Engineer: The target is deoxyribose-phosphate aldolase from a Verrucomicrobiota bacterium, possibly a single domain: MPYTPEAPLGSYIDHTNLRPNATAGDIEKLCTEAIEHQLFAVCLNGCWVQHAWNHLADTDISIATVVGFPLGASDSDSKRYETEVAVDNGANEIDMVMNLGGFIEGDHRYIVREIRDIIEGARRWAGESIIETGYFSDEQIVTA

The starting nanobody is: EVQLVESGGGLVQAGGSLRLSCVASGISIDYHRLAWYRQPPGNERDWVATIQARLIKYADSVKGRFTVSRDNAKNTLYLQMNSLEPEDTATYYCWDKDNNIWGQGTLVTVSS

Folding the sequences together gives this model.
Amino acid sequence: MPYTPEAPLGSYIDHTNLRPNATAGDIEKLCTEAIEHQLFAVCLNGCWVQHAWNHLADTDISIATVVGFPLGASDSDSKRYETEVAVDNGANEIDMVMNLGGFIEGDHRYIVREIRDIIEGARRWAGESIIETGYFSDEQIVTA
Amino acid sequence: EVQLVESGGGLVQAGGSLRLSCVASGISIDYHRLAWYRQPPGNERDWVATIQARLIKYADSVKGRFTVSRDNAKNTLYLQMNSLEPEDTATYYCWDKDNNIWGQGTLVTVSS
């Protein structure tokens, strides 16, 4: 497993573009670089998942996207739907930002439900063995 | 045991059609990243098509002539090959990218 839970999204920096102002050309460059260097994955915002898929369909390069990024404060059902759309558009790794407020209040049931909803969204059509779901939290920000 | 088994290959004259099947066992292929590749005699495997969920893409050399489909109830991936040409002669393989499992292949020979 090349992705580790303690690593921030920066572990994909060479092949990550999460800028809100990224263009189609920027995503094409990202994918071209991943092919050229035979990299494991690209990471990008959800609106670019299908575009990247079209560039990578003849490769085994994975497409990771983020859910609830960057704030983590969207409704858990919205994150589930965001996950479903991303998977339908060709993502095979989902990195969800968990709800910081719920975490600070120690609302473990809410956090568990949020994680479960993302997993269910990813499993809806794909099964656990083919979708890698990663989680990262504002824990790293809060505790640092 | 997880297996992919291709079938439906054979000898066909140029201009003909064949339908290949890839039956999965030991796993569900529902929404897996699946592909068809082919290996012409004496050559490397060439990509033919990829299907993932409802997304499908074809190599330029087969676009318009080949169609990929999936029957989740039968756990089977299909490749419908129309307007076959001698250059389509190859062993055809299905690949489950998510499990990195290949089938053993089915030979298609297109005579002129």
């Amino acid at each position: 497993m090349p992705y580790t839970p303690e690593a921030p999204l920066g572990s994909y920096i060479d092949h990550t573009n999460l800028r809100p102002n990224a263009t189609a050309g920027d995503i094409e460059k990202l994918c071209t670089e991943a092919i050229e260097h035979q990299l494991f994955a690209v990471c990008l915002n959800g609106c670019w998942v299908q575009h990247a898929w079209n560039h990578l369909a003849d490769t085994d390069i994975s497409i990771a996207t983020v859910v609830g990024f960057p704030l983590g404060a969207s409704d858990s059902d919205s994150k589930r739907y965001e996950t479903e759309v991303a998977v339908d558009n060709g993502a095979n790794e989902i990195d969800m930002v968990m709800n910081l407020g719920g975490f600070i209040e120690g609302d473990h049931r809410y956090i568990v439900r949020e994680i479960r909803d993302i997993i269910e969204g990813a499993r809806r059509w794909a099964g656990e063995s083919i979708i890698e779901t990663g989680y990262f939290s504002d824990e790293q920000i809060v505790t640092a | 045991e997880v297996q992919l088994v291709e079938s439906g290959g054979g000898l066909v004259q140029a201009g003909g059609s064949l339908r290949l099947s890839c039956v999965a066992s030991g796993i569900s292929i529902d929404y897996h990243r699946l592909a068809w590749y082919r290996q012409p005699p004496g050559n490397e495997r060439d990509w033919v098509a990829t299907i993932q969920a409802r997304l499908i893409k074809y190599a330029d050399s087969v676009k318009g002539r080949f169609t990929v489909s999936r029957d989740n109830a039968k756990n089977t991936l299909y490749l419908q090959m129309n307007s076959l040409e001698p250059e389509d002669t190859a062993t055809y393989y299905c690949w489950d990218k998510d499990n990195n499992i290949w089938g053993q292949g089915t030979l298609v020979t297109v005579s002129s």

Where does it sit?

Analyst: Across the target's helical Trp53 and Asp88 and its loops around Ala57, Asn92 and Trp125. Numbering is sequential along each chain, and substitutions are always in the nanobody. All structures, gains, losses and ties here are computed, not measured.

Engineer: What do Ile56→Gln in CDR2 and Asn99→Tyr in CDR3 do?

Analyst: Computed binding is essentially unchanged, so the parent sequence stays. Either residue at 56 only grazes target Trp53, and neither at 99 makes steady contact.

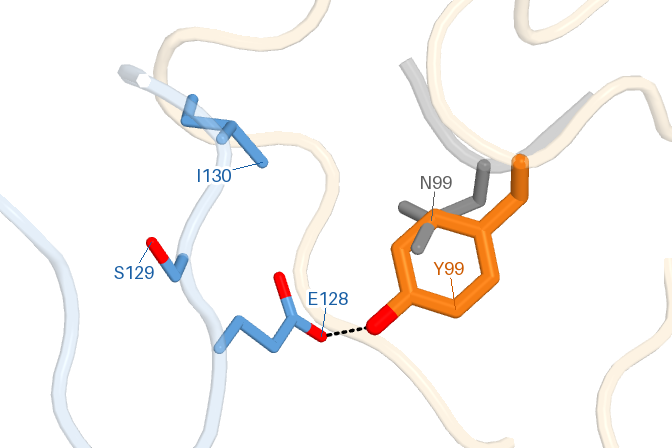
Asn99→Tyr near target Glu128, Ser129 and Ile130, with the old side chain gray, the new orange and target residues blue. Dashes in these pictures mark polar contacts in a single prediction; the text follows the consensus of the predictions, so the two can differ.

Engineer: And Thr50→Asn with Arg54→Gly, in CDR2?

Analyst: The variant ranks far lower, with no reliable pose. In the parent, Thr50 packs against target Ala57 and hydrogen-bonds to its backbone, while Arg54 forms a salt bridge with target Asp88. Glycine cannot supply that charge, though either substitution could be responsible.

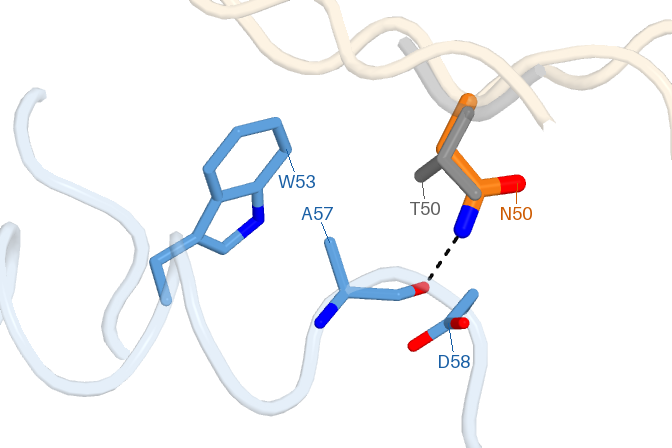
Thr50→Asn near target Trp53, Ala57 and Asp58.

Engineer: What about Arg33→Tyr in CDR1 with Asp98→Trp in CDR3?

Analyst: Computed binding goes down. Position 33 trades packing on target Asn92 for a hydrogen bond to the Ala57 backbone, and 98 moves from target Ile130 to Ala126. Nanobody Lys97 loses its bonds to the target backbone at Ala57 and Thr59, gaining one at Ile61. The aromatics may disturb this polar arrangement.

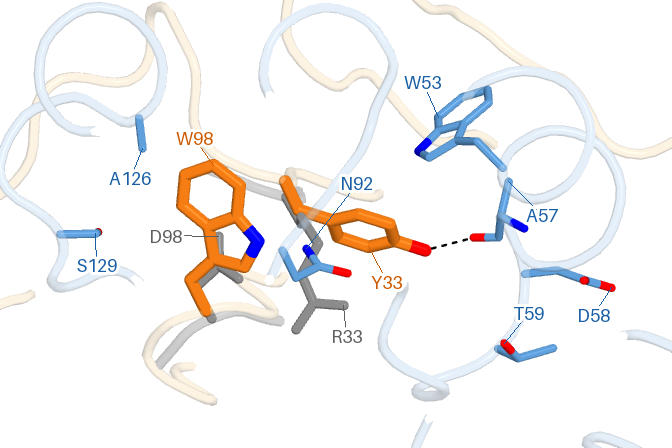
Arg33→Tyr and Asp98→Trp with target Ala57, Asn92 and Ala126.

Engineer: Ile56→Gln again, with Lys97→His in CDR3?

Analyst: This is predicted to improve binding and becomes the parent sequence. Gln56 still only brushes target Trp53. In a shifted pose, His97 replaces lysine's bonds with packing on target Asp60 and Ser62 and hydrogen bonds to Ser62 and the Asp60 backbone. Nanobody Arg33 gains bonds to target Asn92 and the Thr59 backbone. Histidine's compact polar ring is the likelier contributor, though it is never tried alone.

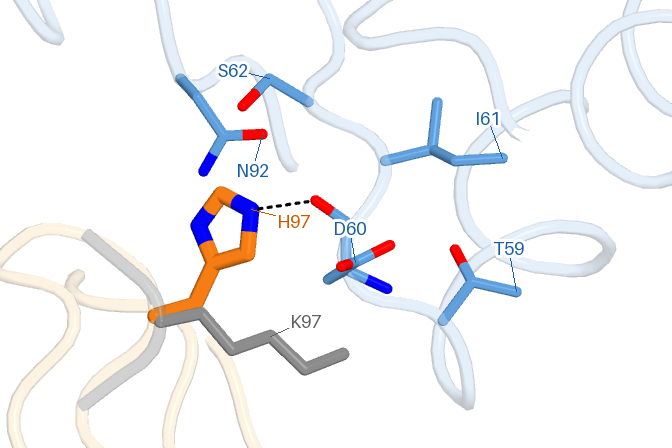
Lys97→His near target Asp60 and Ser62, with the old binder laid onto the new pose.

Engineer: How does Ala53→Ile in CDR2 fare with Asn99→Ser?

Analyst: It scores below the parent. Alanine rests against target Asp88, whereas isoleucine reaches target Val87 and Trp125, and nanobody Tyr31 loses its hold on Val87. The added bulk may crowd its neighbor. Position 99 gives up only a faint contact with target Glu132.

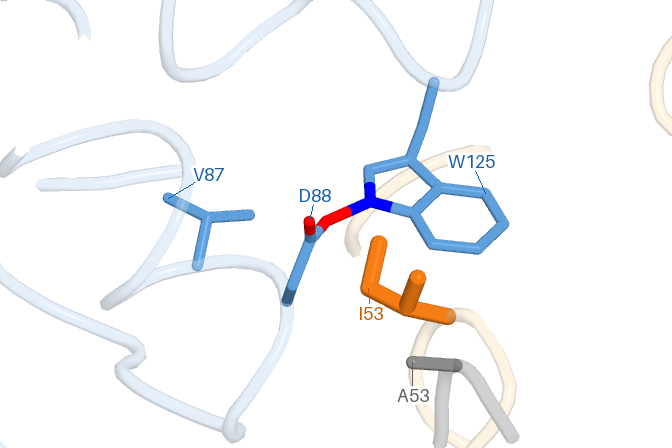
Ala53→Ile with target Val87, Asp88 and Trp125.

Engineer: Asp30→Phe in CDR1, plus Trp95→Leu in CDR3?

Analyst: The pair is computed to be unfavorable. Phe30 keeps contact with target Trp125 and adds Ala126, but the smaller Leu95 loses tryptophan's packing on target Asp60. Nanobody His97 also loses its bonds to target Asp60 and Ser62, suggesting that the tryptophan supports that patch.

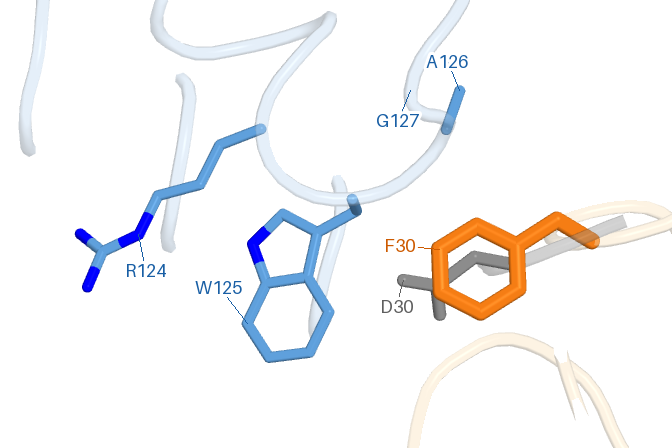
Asp30→Phe near target Trp125 and Ala126.

Engineer: What of Arg54→His with Asn100→Ile in CDR3?

Analyst: Computed binding drops sharply. Histidine, shorter and mostly neutral, forfeits the salt bridge with target Asp88. Ile100 grazes target Pro5 and Leu9, where asparagine had no steady partner. The pose shifts, taking nanobody Trp95 from target Asp60 to Pro5. Either substitution might drive this.

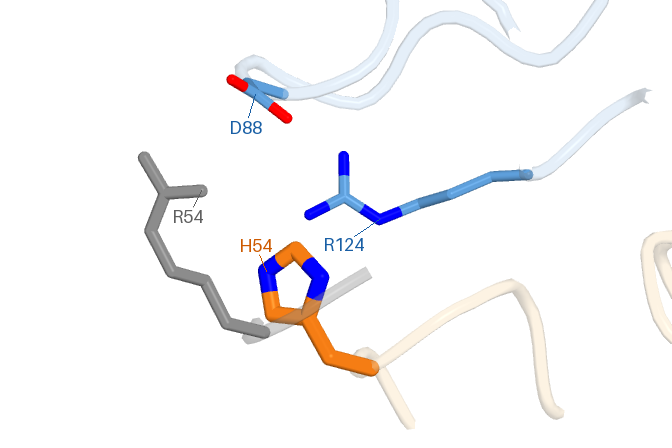
Arg54→His with target Asp88 and Arg124.

Engineer: And Ser28→Asn in CDR1 with Leu55→Val in CDR2?

Analyst: That ranks much lower. Position 28 loses the hydrogen bond from its backbone to target Glu128, and nanobody His97 loses target Ser62. Valine touches the same target residues as leucine: Gln50, Trp53 and Asn89. It may fill that space less well, but the contacts don't explain so large a drop.

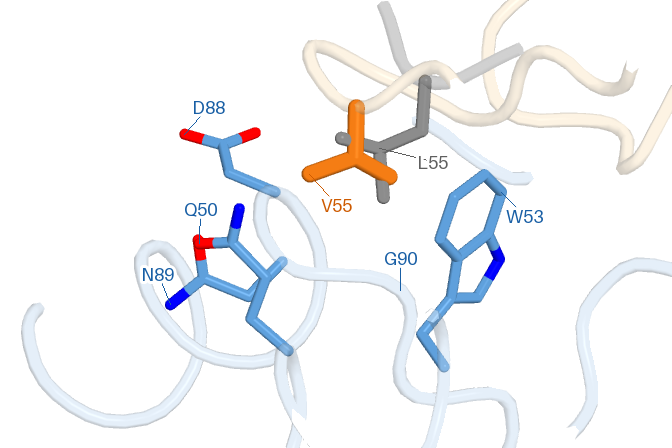
Leu55→Val with target Gln50, Trp53 and Asn89.

Engineer: Ile27→Gly and Ser28→Phe, in CDR1?

Analyst: The variant scores level with the parent, which stays. Both positions lose contact with target Glu128, so the bond from the Ser28 backbone seems dispensable and is unlikely to explain the previous drop alone.

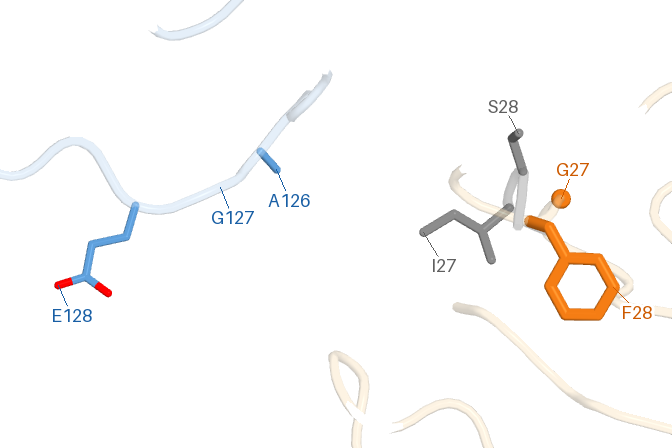
Ser28→Phe and Ile27→Gly near target Ala126, Gly127 and Glu128.

Engineer: What happens with Tyr31→Asp in CDR1 and Asn100→Gln?

Analyst: Computed binding holds steady, leaving the parent in place. Tyrosine packs on target Val87, Trp125 and Ala126. Aspartate keeps Val87, forms a salt bridge with target Arg123 and bonds through its backbone to Arg124. It also sits near the like charge of target Asp88, which may cancel those gains. Position 100 remains without a steady partner.

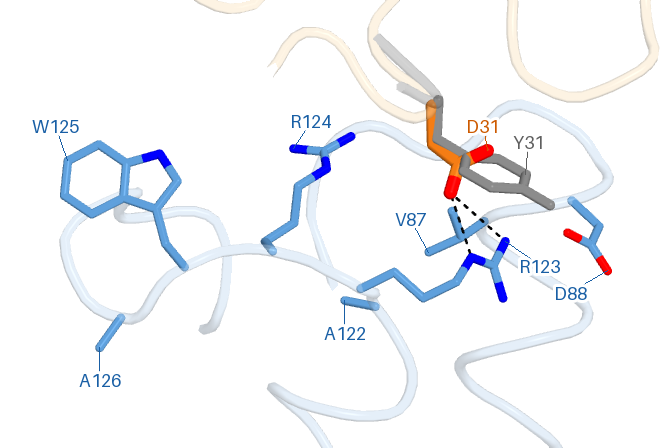
Tyr31→Asp with target Val87, Asp88, Arg123 and Arg124.

Engineer: And Tyr31→Thr with Leu34→Thr, also in CDR1?

Analyst: Computed binding goes up, and both pass into the parent sequence. Thr31 packs on target Val87 and Arg123 and hydrogen-bonds to Arg124 and the Ala122 backbone. A small neutral hydroxyl plausibly suits this loop without repelling target Asp88. Nanobody Asp30 gains a salt bridge with target Arg123, while nanobody Ser28 and His32 settle against target Trp125 and Arg124, respectively. Position 34 has no steady contact before or after, but could contribute indirectly.

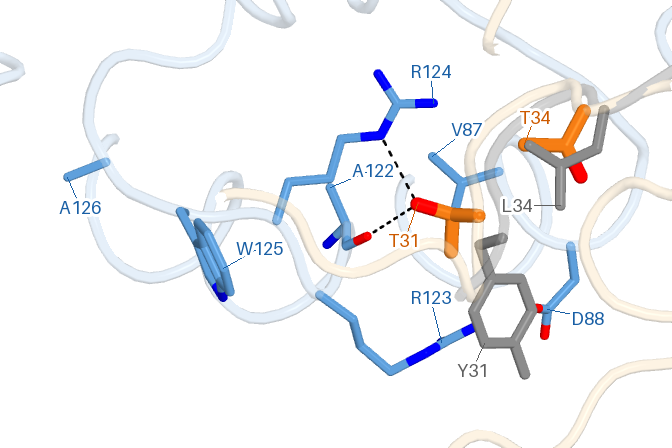
Tyr31→Thr and Leu34→Thr with target Val87, Ala122, Arg123 and Arg124.

Engineer: How about Ile27→Val with Asp30→Ile?

Analyst: They are predicted to impair binding severely. Ile30 exchanges the salt bridge with target Arg123 for packing on Trp125 and Ala126, and Val27 loses only glancing contacts. The pose moves, and nanobody Thr31 lets go of target Ala122 and Arg123. The aspartate's charge may help position CDR1.

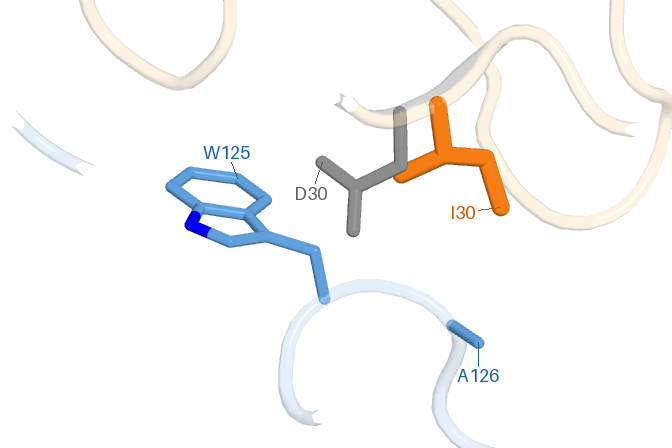
Asp30→Ile near target Trp125 and Ala126, with the old binder laid onto the new pose.

Engineer: Ile27→Lys with Asp98→Gln?

Analyst: This scores far below the parent. Lys27 packs on target Ala126, but neutral Gln98 loses aspartate's salt bridge with target Arg124 and hydrogen bond to Asn92. Nanobody Asp30 loses its salt bridge too. Removing an acid while adding a base probably suits this arginine-bearing loop poorly.

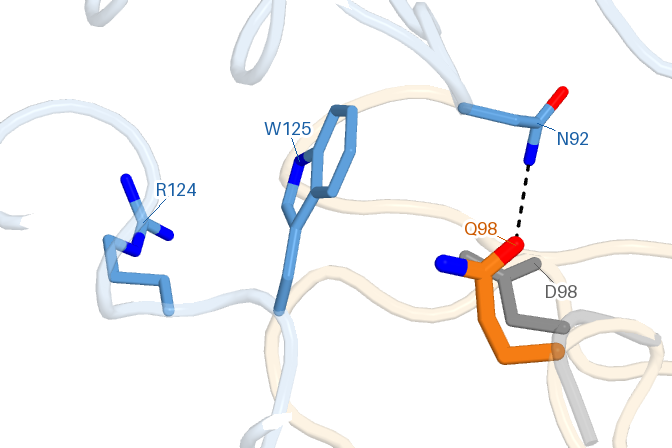
Asp98→Gln with target Asn92, Arg124 and Trp125.

Engineer: What about Thr50→Pro and Ala53→Arg?

Analyst: Computed binding falls steeply, and no dependable pose emerges. Proline lacks the hydroxyl of Thr50, which bonds to the target's Ala57 backbone, and it may distort the strand. Arginine may be too large where alanine meets target Asp88. Both explanations are uncertain.

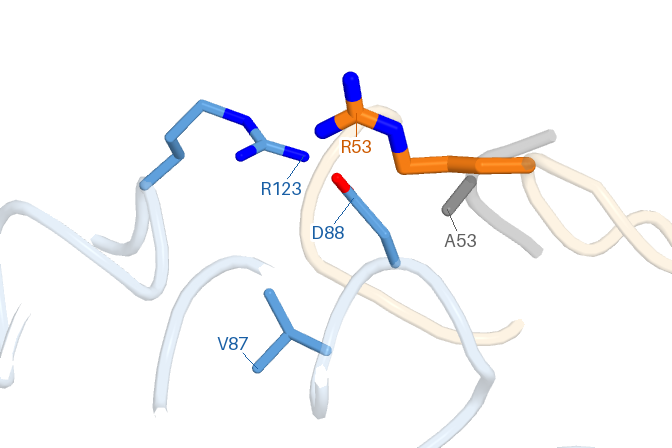
Ala53→Arg near target Val87, Asp88 and Arg123, with the variant laid onto the earlier design's pose.

Engineer: And Ala53→Gly with Arg54→Gln?

Analyst: The variant ranks lower. Both positions lose target Asp88, although Arg54 only skims it in this parent. Losing alanine's methyl, loosening the loop or removing the nearby positive charge could each matter.

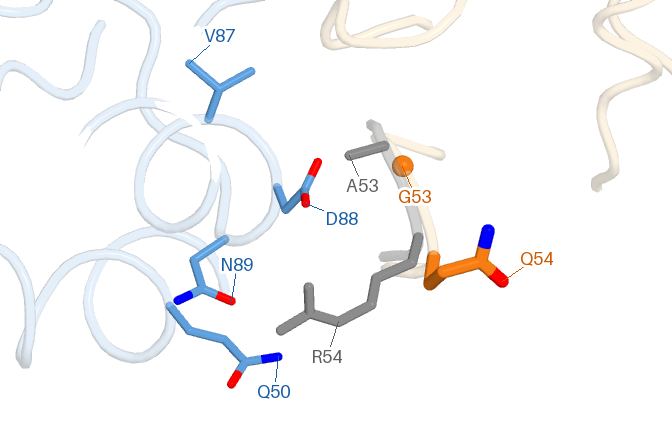
Ala53→Gly and Arg54→Gln near target Val87, Asp88 and Asn89.

Engineer: Which design comes out best?

Analyst: The one carrying Tyr31→Thr, Leu34→Thr, Ile56→Gln and Lys97→His. It ranks far above the start, with a confidently predicted interface: EVQLVESGGGLVQAGGSLRLSCVASGISIDTHRTAWYRQPPGNERDWVATIQARLQKYADSVKGRFTVSRDNAKNTLYLQMNSLEPEDTATYYCWDHDNNIWGQGTLVTVSS

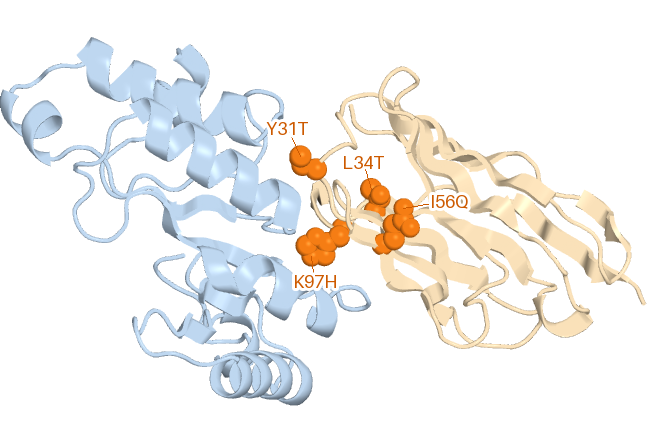
The final complex, with the target pale blue, the binder pale orange and side chains that differ from the start as orange spheres.

Engineer: What does this target want from a binder?

Analyst: The predictions favor a polar fit to its loops, though paired substitutions leave individual roles inferred. Target Arg123 and Arg124 suit acids at nanobody positions 30 and 98, with a small hydroxyl side chain at 31. The target's Leu56–Ser62 stretch suits Arg33 bonding to its backbone, His97 and Trp95 against Asp60, and Trp47 against Asp58.

Around target Trp53, the favored nanobody combines hydrogen bonding and packing from Thr50, Gln52 and Lys57 with hydrophobic Leu55. Facing target Asp88, it keeps small Ala53 and basic Arg54.

The predictions argue against replacing those acids with hydrophobic or neutral residues, adding bulk at 53, shrinking 55 or 95, or disturbing 50 and 54. Extra hydrophobic contact with target Trp125 and Ala126 does not appear to repay lost polar bonds.